Designing a small binder for 6-pyruvoyl tetrahydrobiopterin synthase

A phenylalanine on the N-terminal loop of 6-pyruvoyl tetrahydrobiopterin synthase was the most distinctive residue of this site, with its ring surrounded by binder side chains. Beside it lay a target strand and a short helix. All complexes here were computer models, so the binding outcomes were predicted, not measured.

Target sequence: MEPPLRFAGPSRLARVSRCVSFSACHRLHSNLLSDEENKKLFGKCNNPNGHGHNYKVEVTVHGEIDPTTGMVINLTDLKDYMEEAIMEPLDHKNLDKDVPYFAEVVSTTENVAVYIWENLQKHLPKGTLYKVKVYETDKNIVVYKGEGTVLEK

Starting binder, 78 residues: GLVKPTPAQERQYKEAAREILKMAFGPDKKFDIELLYVWREGDELEIEFFIREEGTKDKFKLTAWFKNNWLEYVKVED

Computed backbone of the complex, before any changes:
């Protein structure tokens, strides 16, 4: 017969994720570069009219399962934090014109991931936020874990 | 590969989903659970459910991954 499924490892750690999607437009443009340098670096992503993506964001949290409550983190609360940290500031926005952070920071997928991480960290206990994964497209994916960004294929 | 669970396995997987939901949403919420998908590859087991919270309009897909029968990862998609 099949062995039982188990919910807490020897260390009682678990990882839980929630996903949201948002639509935004942007332009890849650095205020620190000339127009020529921007065009060379970003190519067609530098078009002054901008372009858009349907971003998908997977937020992963982790922690010990509380032996009294059986909980790592309440996912209803996580949904609310993601609404405030991701959906409210980014959905249906021009990242560069509508989001003050991106007025001076290039809205690369990496910097979008960092932005989301920093916003979520305001709501979550320290050590709880594990990973922010941002899909700009099915093929342009960034994983950020707070100490460095890992580009994923 | 894709697994067609027996009725006993389906009950086991739905009970696992109830435990996961209690851990993730607290013990006071009640859920209707529909098994959608079971995939097994070696020591890895992926189970996907459609979940409806009783008394609300909330519904979502729940995916659980087990390795060597230990829960490794849970994902919720609205």
């Amino acid at each position: 017969m099949e062995p039982p499924l188990r919910f807490a490892g020897p260390s009682r750690l678990a990882r839980v994720s929630r996903c949201v999607s948002f639509s935004a437009c942007h332009r890849l443009h650095s205020n620190l570069l000339s127009d020529e340098e921007n065009k060379k670096l970003f190519g067609k992503c530098n078009n002054p009219n901008g372009h858009g993506h349907n971003y998908k964001v997977e937020v992963t949290v982790h922690g010990e399962i509380d032996p009294t409550t059986g909980m790592v983190i309440n996912l209803t609360d996580l949904k609310d934090y993601m609404e405030e940290a991701i959906m409210e500031p980014l959905d249906h926005k021009n990242l560069d014109k509508d989001v003050p952070y991106f007025a001076e920071v290039v809205s690369t997928t990496e910097n979008v991931a960092v932005y989301i991480w920093e916003n979520l960290q305001k709501h979550l206990p320290k050590g709880t936020l594990y990973k922010v994964k941002v899909y700009e497209t099915d093929k342009n994916i960034v994983v950020y874990k707070g100490e460095g960004t890992v580009l994923e294929k | 590969g894709l697994v067609k669970p027996t009725p006993a396995q389906e009950r086991q997987y739905k009970e696992a989903a109830r435990e996961i939901l209690k851990m993730a949403f607290g013990p006071d919420k009640k859920f209707d659970i529909e098994l959608l998908y079971v995939w097994r590859e070696g020591d890895e087991l992926e189970i996907e459910f459609f979940i409806r919270e009783e008394g609300t309009k909330d519904k979502f897909k729940l995916t659980a991954w087990f390795k060597n029968n230990w829960l490794e990862y849970v994902k919720v998609e609205d």

The binder's first helix covered that phenylalanine, the target's Phe7, and reached the target's Leu75. Its fourth strand paired with the target's strand from Arg15 to Cys19. Each step edited the best design so far and was compared with it. Below, edited positions always belong to the binder.

The first step put isoleucine in place of Phe25, which rested against the target's Leu75. Computed binding was about the same, and the edit was set aside. Isoleucine kept that contact and added a backbone hydrogen bond to target Asn74, while binder Asp78 lost its salt bridge to target Lys79. An aromatic ring seemed unnecessary here.

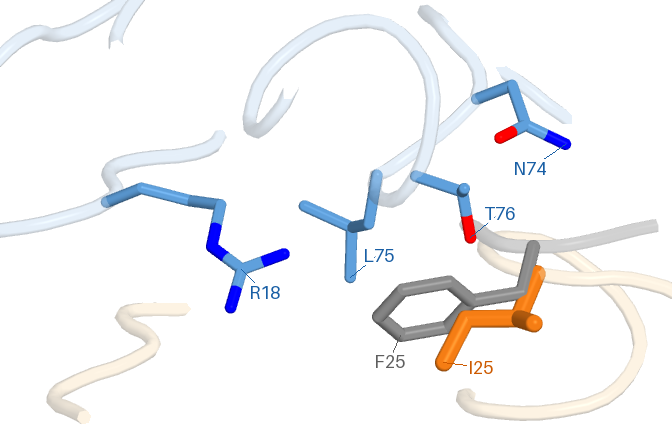
Isoleucine in place of Phe25 near target Asn74 and Leu75, with the old side chain gray, the new one orange and target residues blue. In every panel, a dashed line is a polar contact in that particular model; only those that persist from model to model count as bonds in the text.

Step two combined valine in place of Leu71, which packed against target Phe7 and bonded to the backbone of target Arg6, with glutamate in place of Asp78, which formed salt bridges to target Arg18 and Lys79. Computed binding went down. Both replacements kept those contacts, though binder Tyr13 lost its hydrogen bond to target Glu2. Valine may have filled the space less well, but neither edit was tested alone.

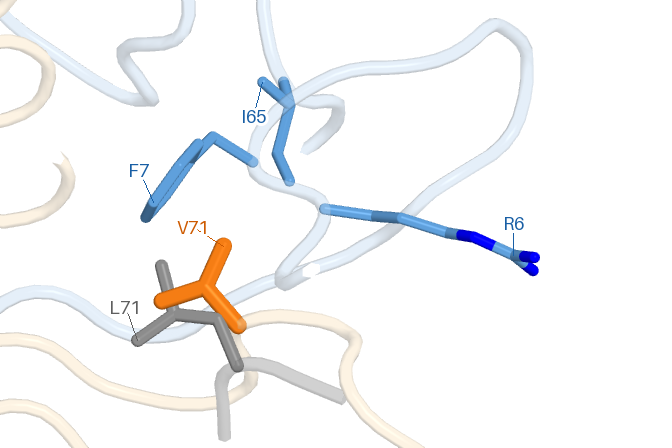
Valine in place of Leu71, with target Arg6, Phe7 and Ile65.

Next came aspartate in place of Glu19, which lay against target Phe7, and serine in place of Lys75, which touched target Ser17 and Cys19 and formed a salt bridge to target Glu58. The pair was predicted to be harmful, and the model could not place the binder reliably. Shortening both side chains may have removed useful packing along with the charge pairing.

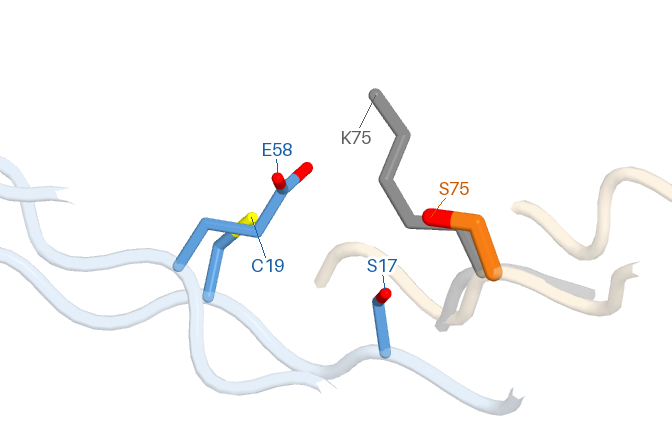
Serine in place of Lys75, with target Ser17, Cys19 and Glu58.

Step four tried aspartate in place of Glu72, which only grazed target Arg15. Computed binding hardly moved, so glutamate stayed. Aspartate merely brushed target Ala14 and Arg15, suggesting that neither acid contributed much.

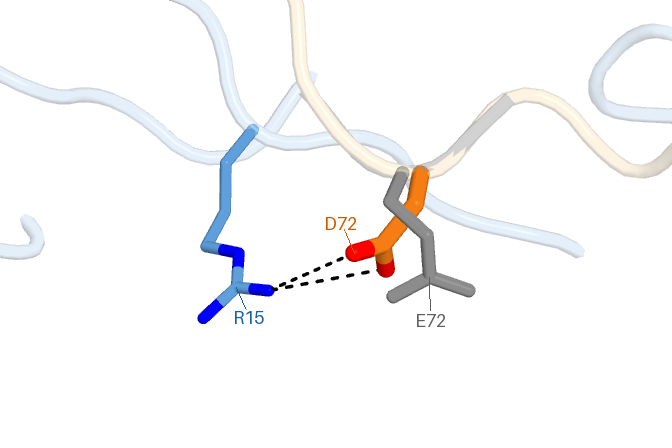
Aspartate in place of Glu72 beside target Arg15.

Step five put valine in place of Ala24, which met the target's Leu75 through packing and a backbone hydrogen bond. Computed binding went up sharply, making this the best design so far. Valine kept both interactions and also reached target Val16, while binder Met23 gained a backbone bond to target Val72. Although a few contacts elsewhere disappeared, the larger side chain probably filled a hydrophobic gap that alanine had left open.

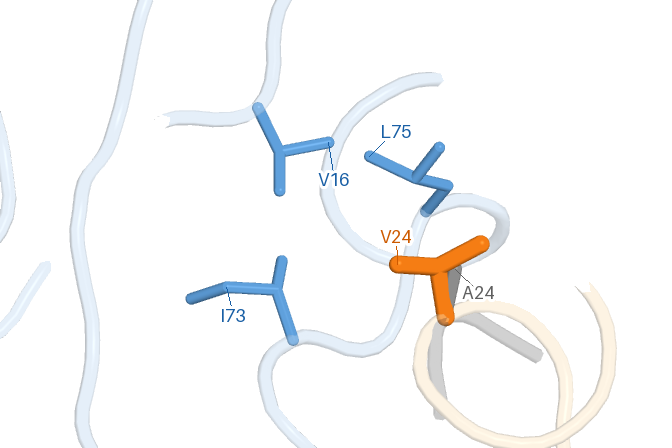
Valine in place of Ala24 among target Val16, Ile73 and Leu75.

Step six returned to aspartate in place of Glu72, which now lightly touched target Arg12 and Arg15. The edit was predicted to be harmless but brought no gain, and was not kept. Aspartate only skimmed target Arg15, again implying that the acid's length mattered little.

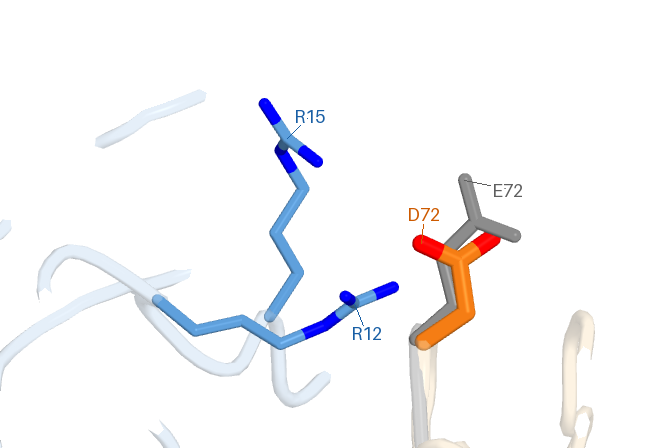
Aspartate in place of Glu72, with target Arg12 and Arg15.

Step seven used isoleucine in place of Ala16 and glycine in place of Met23. Both original residues touched target Phe7, and the methionine also made the backbone bond to target Val72. Together the edits sent computed binding down. Isoleucine added contact with target Leu5, but glycine barely met the target and binder Phe66 lost touch with target Phe7. Lost hydrophobic cover was a plausible cause, as was glycine's tendency to loosen a helix, though isoleucine could also have contributed.

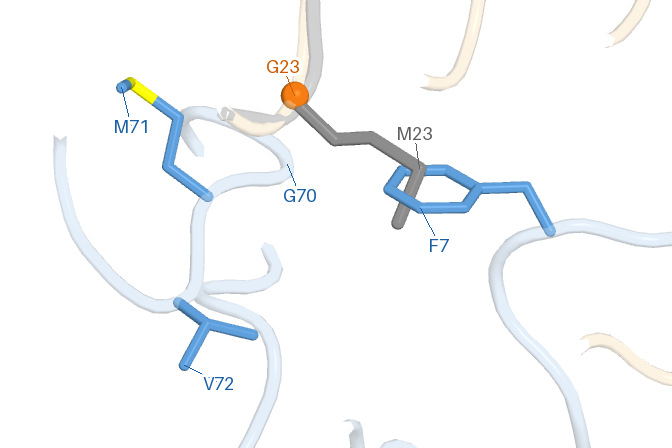
Glycine in place of Met23, with target Phe7, Gly70, Met71 and Val72.

In step eight, proline in place of Glu72, still only loosely engaged, accompanied glutamate in place of Val76, which paired with the backbone of target Ser17 and Cys19 and packed against target Arg18 and Leu75. Computed binding fell steeply, and no dependable arrangement emerged. Either edit could have done it: proline cannot donate a backbone hydrogen bond, and glutamate brought charge to a hydrophobic contact.

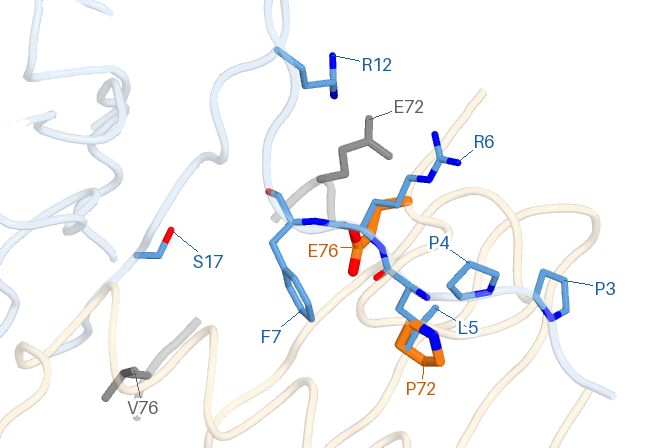
Glutamate in place of Val76 and proline in place of Glu72, laid onto the earlier design's pose, with target Pro3 through Phe7, Arg12 and Ser17.

Step nine placed phenylalanine in place of Val24, which sat against target Val16 and Leu75. Computed binding stayed level, and valine was retained. The ring kept those contacts and extended to target Val72 and Ile73. Apparently there was room for more bulk, but valine already supplied the benefit.

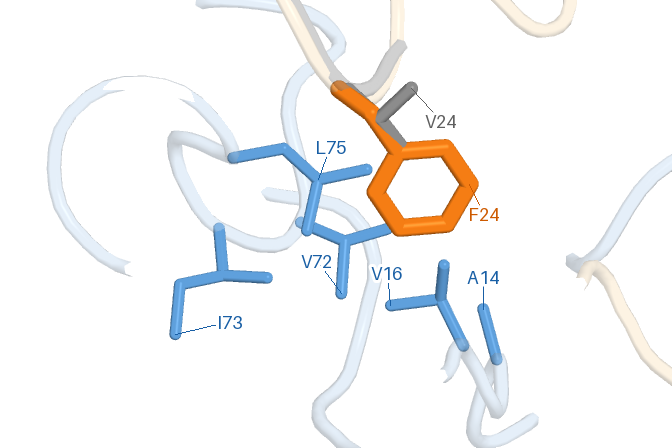
Phenylalanine in place of Val24 among target Ala14, Val16, Val72, Ile73 and Leu75.

Step ten introduced proline in place of Lys75, which lay across target Ser17 and Cys19. This was predicted to be very harmful, leaving the binder's position uncertain. Besides removing the lysine's packing, proline probably distorted the strand between binder Val74 and Val76, both of which paired with the target's backbone.

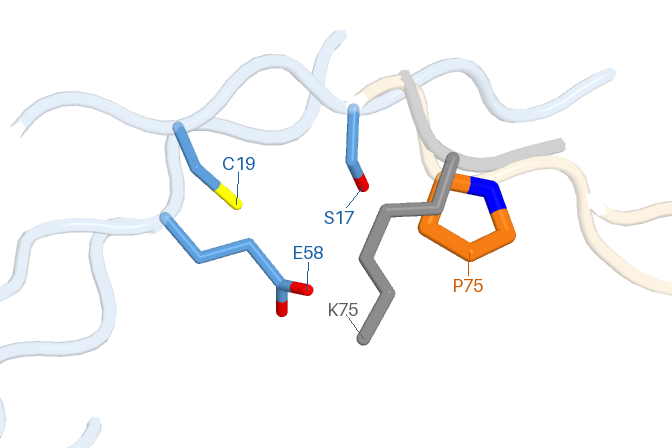
Proline in place of Lys75, with target Ser17, Cys19 and Glu58.

The edit in step eleven was phenylalanine in place of Leu71, the residue that touched target Phe7 and bonded to the backbone of target Arg6. Computed binding went up, and the edit was carried forward. The ring preserved both interactions and reached target Ala14, while binder Tyr13 regained its hydrogen bond to target Glu2. Fuller packing between the target's loop and strand was the likely reason.

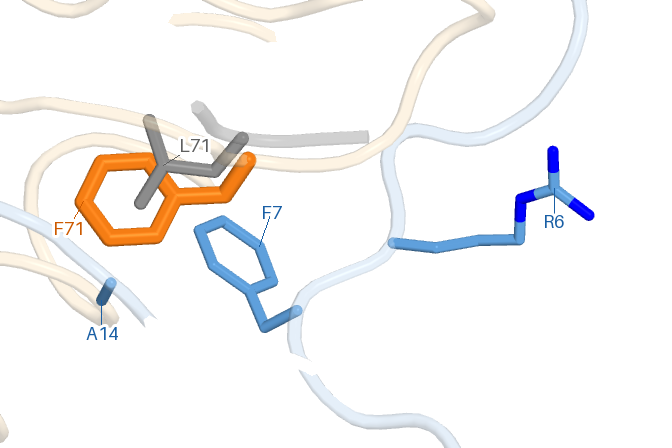
Phenylalanine in place of Leu71, with target Arg6, Phe7 and Ala14.

Step twelve paired phenylalanine in place of Ala16, next to target Phe7, with tyrosine in place of Trp70, which lay along target Arg6, Ala8 and Gly9. The combination was predicted to be harmful. The new phenylalanine added target Leu5 and Arg6 to its contacts, and tyrosine added target Pro10. However, binder Phe66 lost target Phe7 and binder Phe71 lost target Ala14. As in step seven, enlarging position 16 may have crowded the existing packing, but both times a second edit clouded the picture.

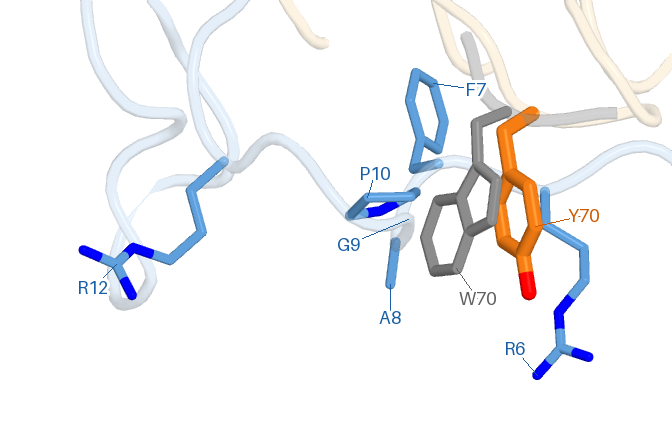
Tyrosine in place of Trp70 along target Arg6 through Pro10 and Arg12.

Step thirteen tested methionine in place of Gln12, which hydrogen-bonded to the backbone of target Pro3. With computed binding essentially unchanged, glutamine stayed. Methionine gave up the bond and leaned on target Glu2, apparently an even trade at the edge of the site.

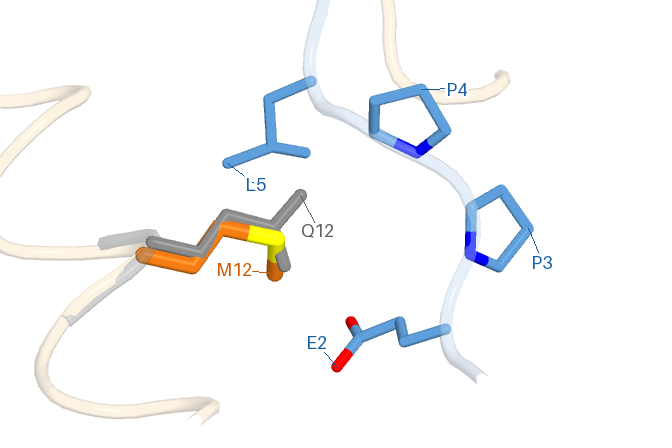
Methionine in place of Gln12 beside target Glu2 through Leu5.

Step fourteen put aspartate in place of Met23, which by then packed against target Phe7 and Ile65 and still bonded to target Val72. Computed binding dropped a long way, and the complex could not be modelled with confidence. A short, charged side chain was probably costly to bury among these nonpolar residues.

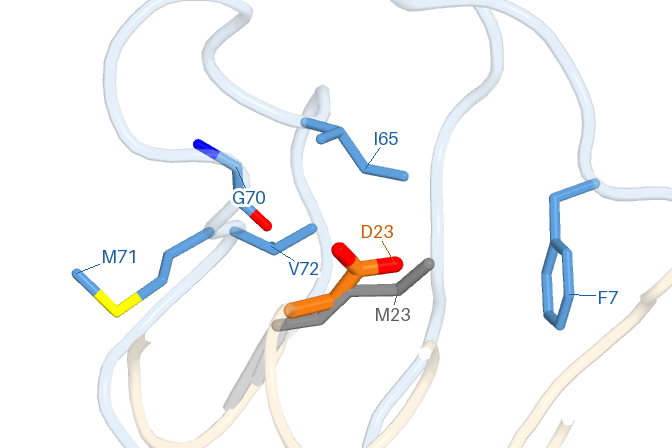
Aspartate in place of Met23, with target Phe7, Ile65, Gly70, Met71 and Val72.

One helical turn away, step fifteen tried glutamate in place of Ile20, another neighbor of target Phe7. The predicted harm was large, with no trustworthy placement of the binder. The edit likely replaced close hydrophobic packing with a charge cut off from water.

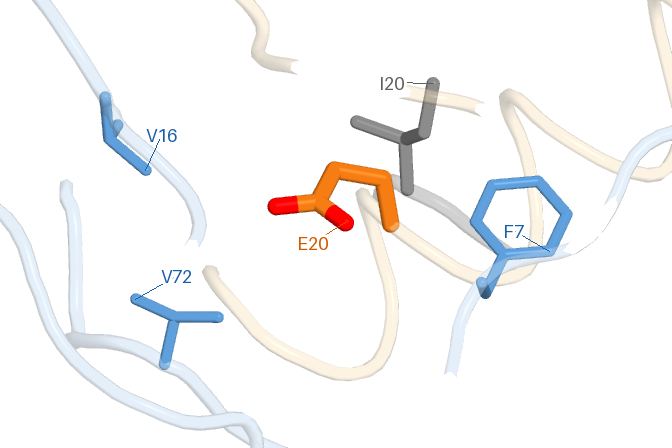
Glutamate in place of Ile20, laid onto the earlier design's pose, with target Phe7, Val16 and Val72.

Step sixteen combined asparagine in place of Gln12, the partner of target Pro3, with tyrosine in place of Phe71, which packed against target Phe7 and Ala14. Down went computed binding. Asparagine made no lasting contact. Tyrosine kept the packing and hydrogen-bonded to the backbone of target Arg15, but binder Glu72 lost a backbone bond it had formed with that same residue. The hydroxyl may have competed with strand pairing, although its effect could not be separated from the asparagine's.

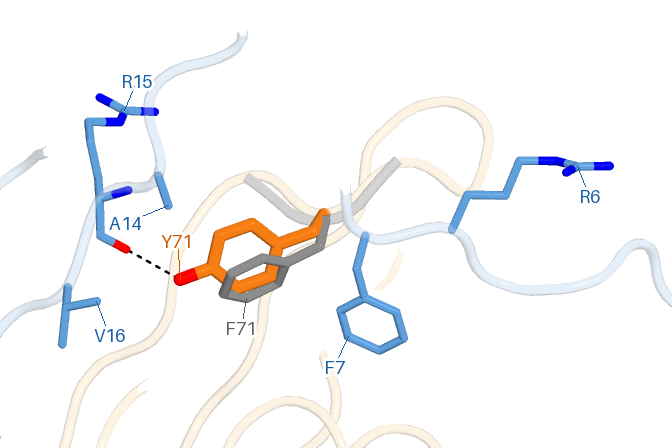
Tyrosine in place of Phe71, with target Arg6, Phe7, Ala14, Arg15 and Val16.

Step seventeen brought tryptophan in place of Tyr73, which packed against target Arg15 and Ser17 and hydrogen-bonded to target Ser17 and Glu58. The edit was predicted to be helpful and joined the best design so far. Tryptophan kept the packing on target Arg15 and the bond to target Ser17, while binder Lys75 settled against target Glu58. The broader ring may have covered the arginine better, but the contacts alone did not explain the gain.

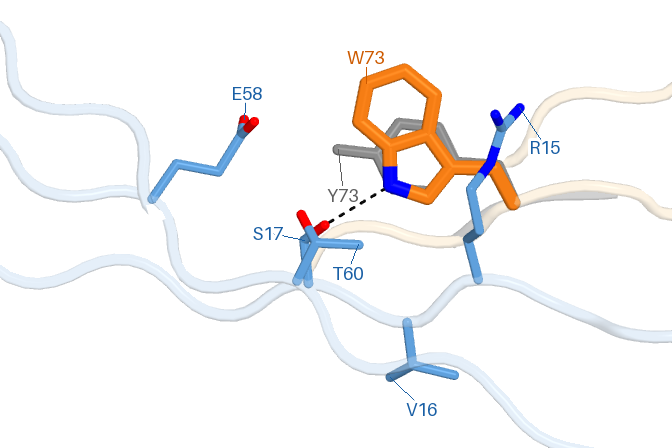
Tryptophan in place of Tyr73, with target Arg15, Val16, Ser17, Glu58 and Thr60.

Step eighteen joined lysine in place of Glu19, beside target Phe7, with isoleucine in place of Met23, which packed against target Phe7 and Ile65. Computed binding rose, and both edits were kept. Lysine still touched target Phe7. Isoleucine left that ring, packed against target Ile65, Met71 and Val72, and retained the backbone bond to the valine. Binder Asn68 also gained a backbone hydrogen bond to target Arg6. A branched hydrophobic side chain plausibly suited this patch, but the credit belonged to the pair.

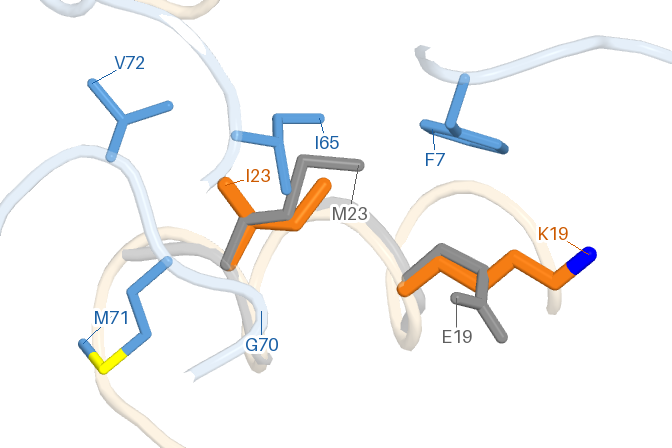
Isoleucine in place of Met23 and lysine in place of Glu19, with target Phe7, Ile65, Gly70, Met71 and Val72.

Step nineteen put serine in place of Asn68, the residue with that new bond to target Arg6. Computed binding showed no real change, and asparagine stayed. Serine had no steady contact with the target, so the bond was probably dispensable.

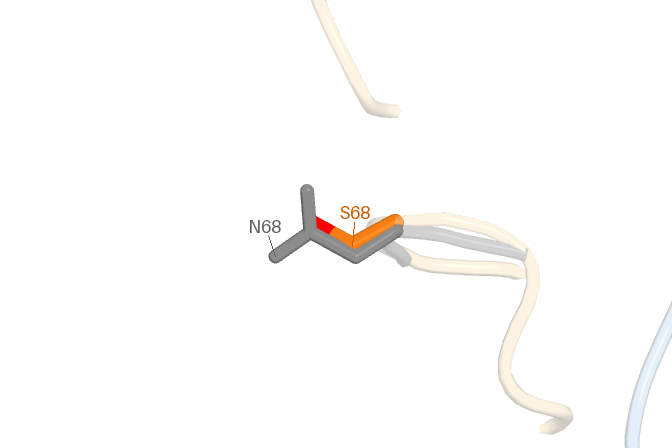
Serine in place of Asn68, with no target residue near enough to be drawn.

The best design overall came from step eighteen and carried Lys19, Ile23, Val24, Phe71 and Trp73. Its computed binding was far above the starting design's, and its interface was predicted with confidence.

Final binder: GLVKPTPAQERQYKEAARKILKIVFGPDKKFDIELLYVWREGDELEIEFFIREEGTKDKFKLTAWFKNNWFEWVKVED

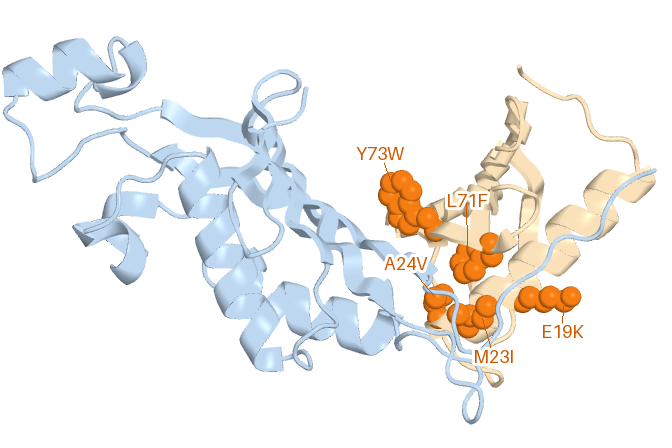
The whole final complex, with the target pale blue, the binder pale orange and side chains that differ from the start as orange spheres.

For this target, the predictions favored hydrophobic packing alongside an unbroken strand pairing. On the binder's helix, that meant isoleucine at 20 against target Phe7, a nonpolar residue at 23 by target Ile65 and Val72, and valine or phenylalanine at 24 against target Val16 and Leu75. On the binder's strand, they favored phenylalanine at 71 between target Phe7 and Ala14, tryptophan at 73 over target Arg15, and lysine at 75 near target Glu58, with the valines at 74 and 76 holding the backbone pairing. Binder positions 12, 25, 68 and 72 tolerated some change. The clearest things to avoid were acids at 20 or 23 and proline in the pairing strand. Bulk at 16, glycine at 23, valine or tyrosine at 71 and glutamate at 76 also looked unfavorable, but only on evidence from paired edits.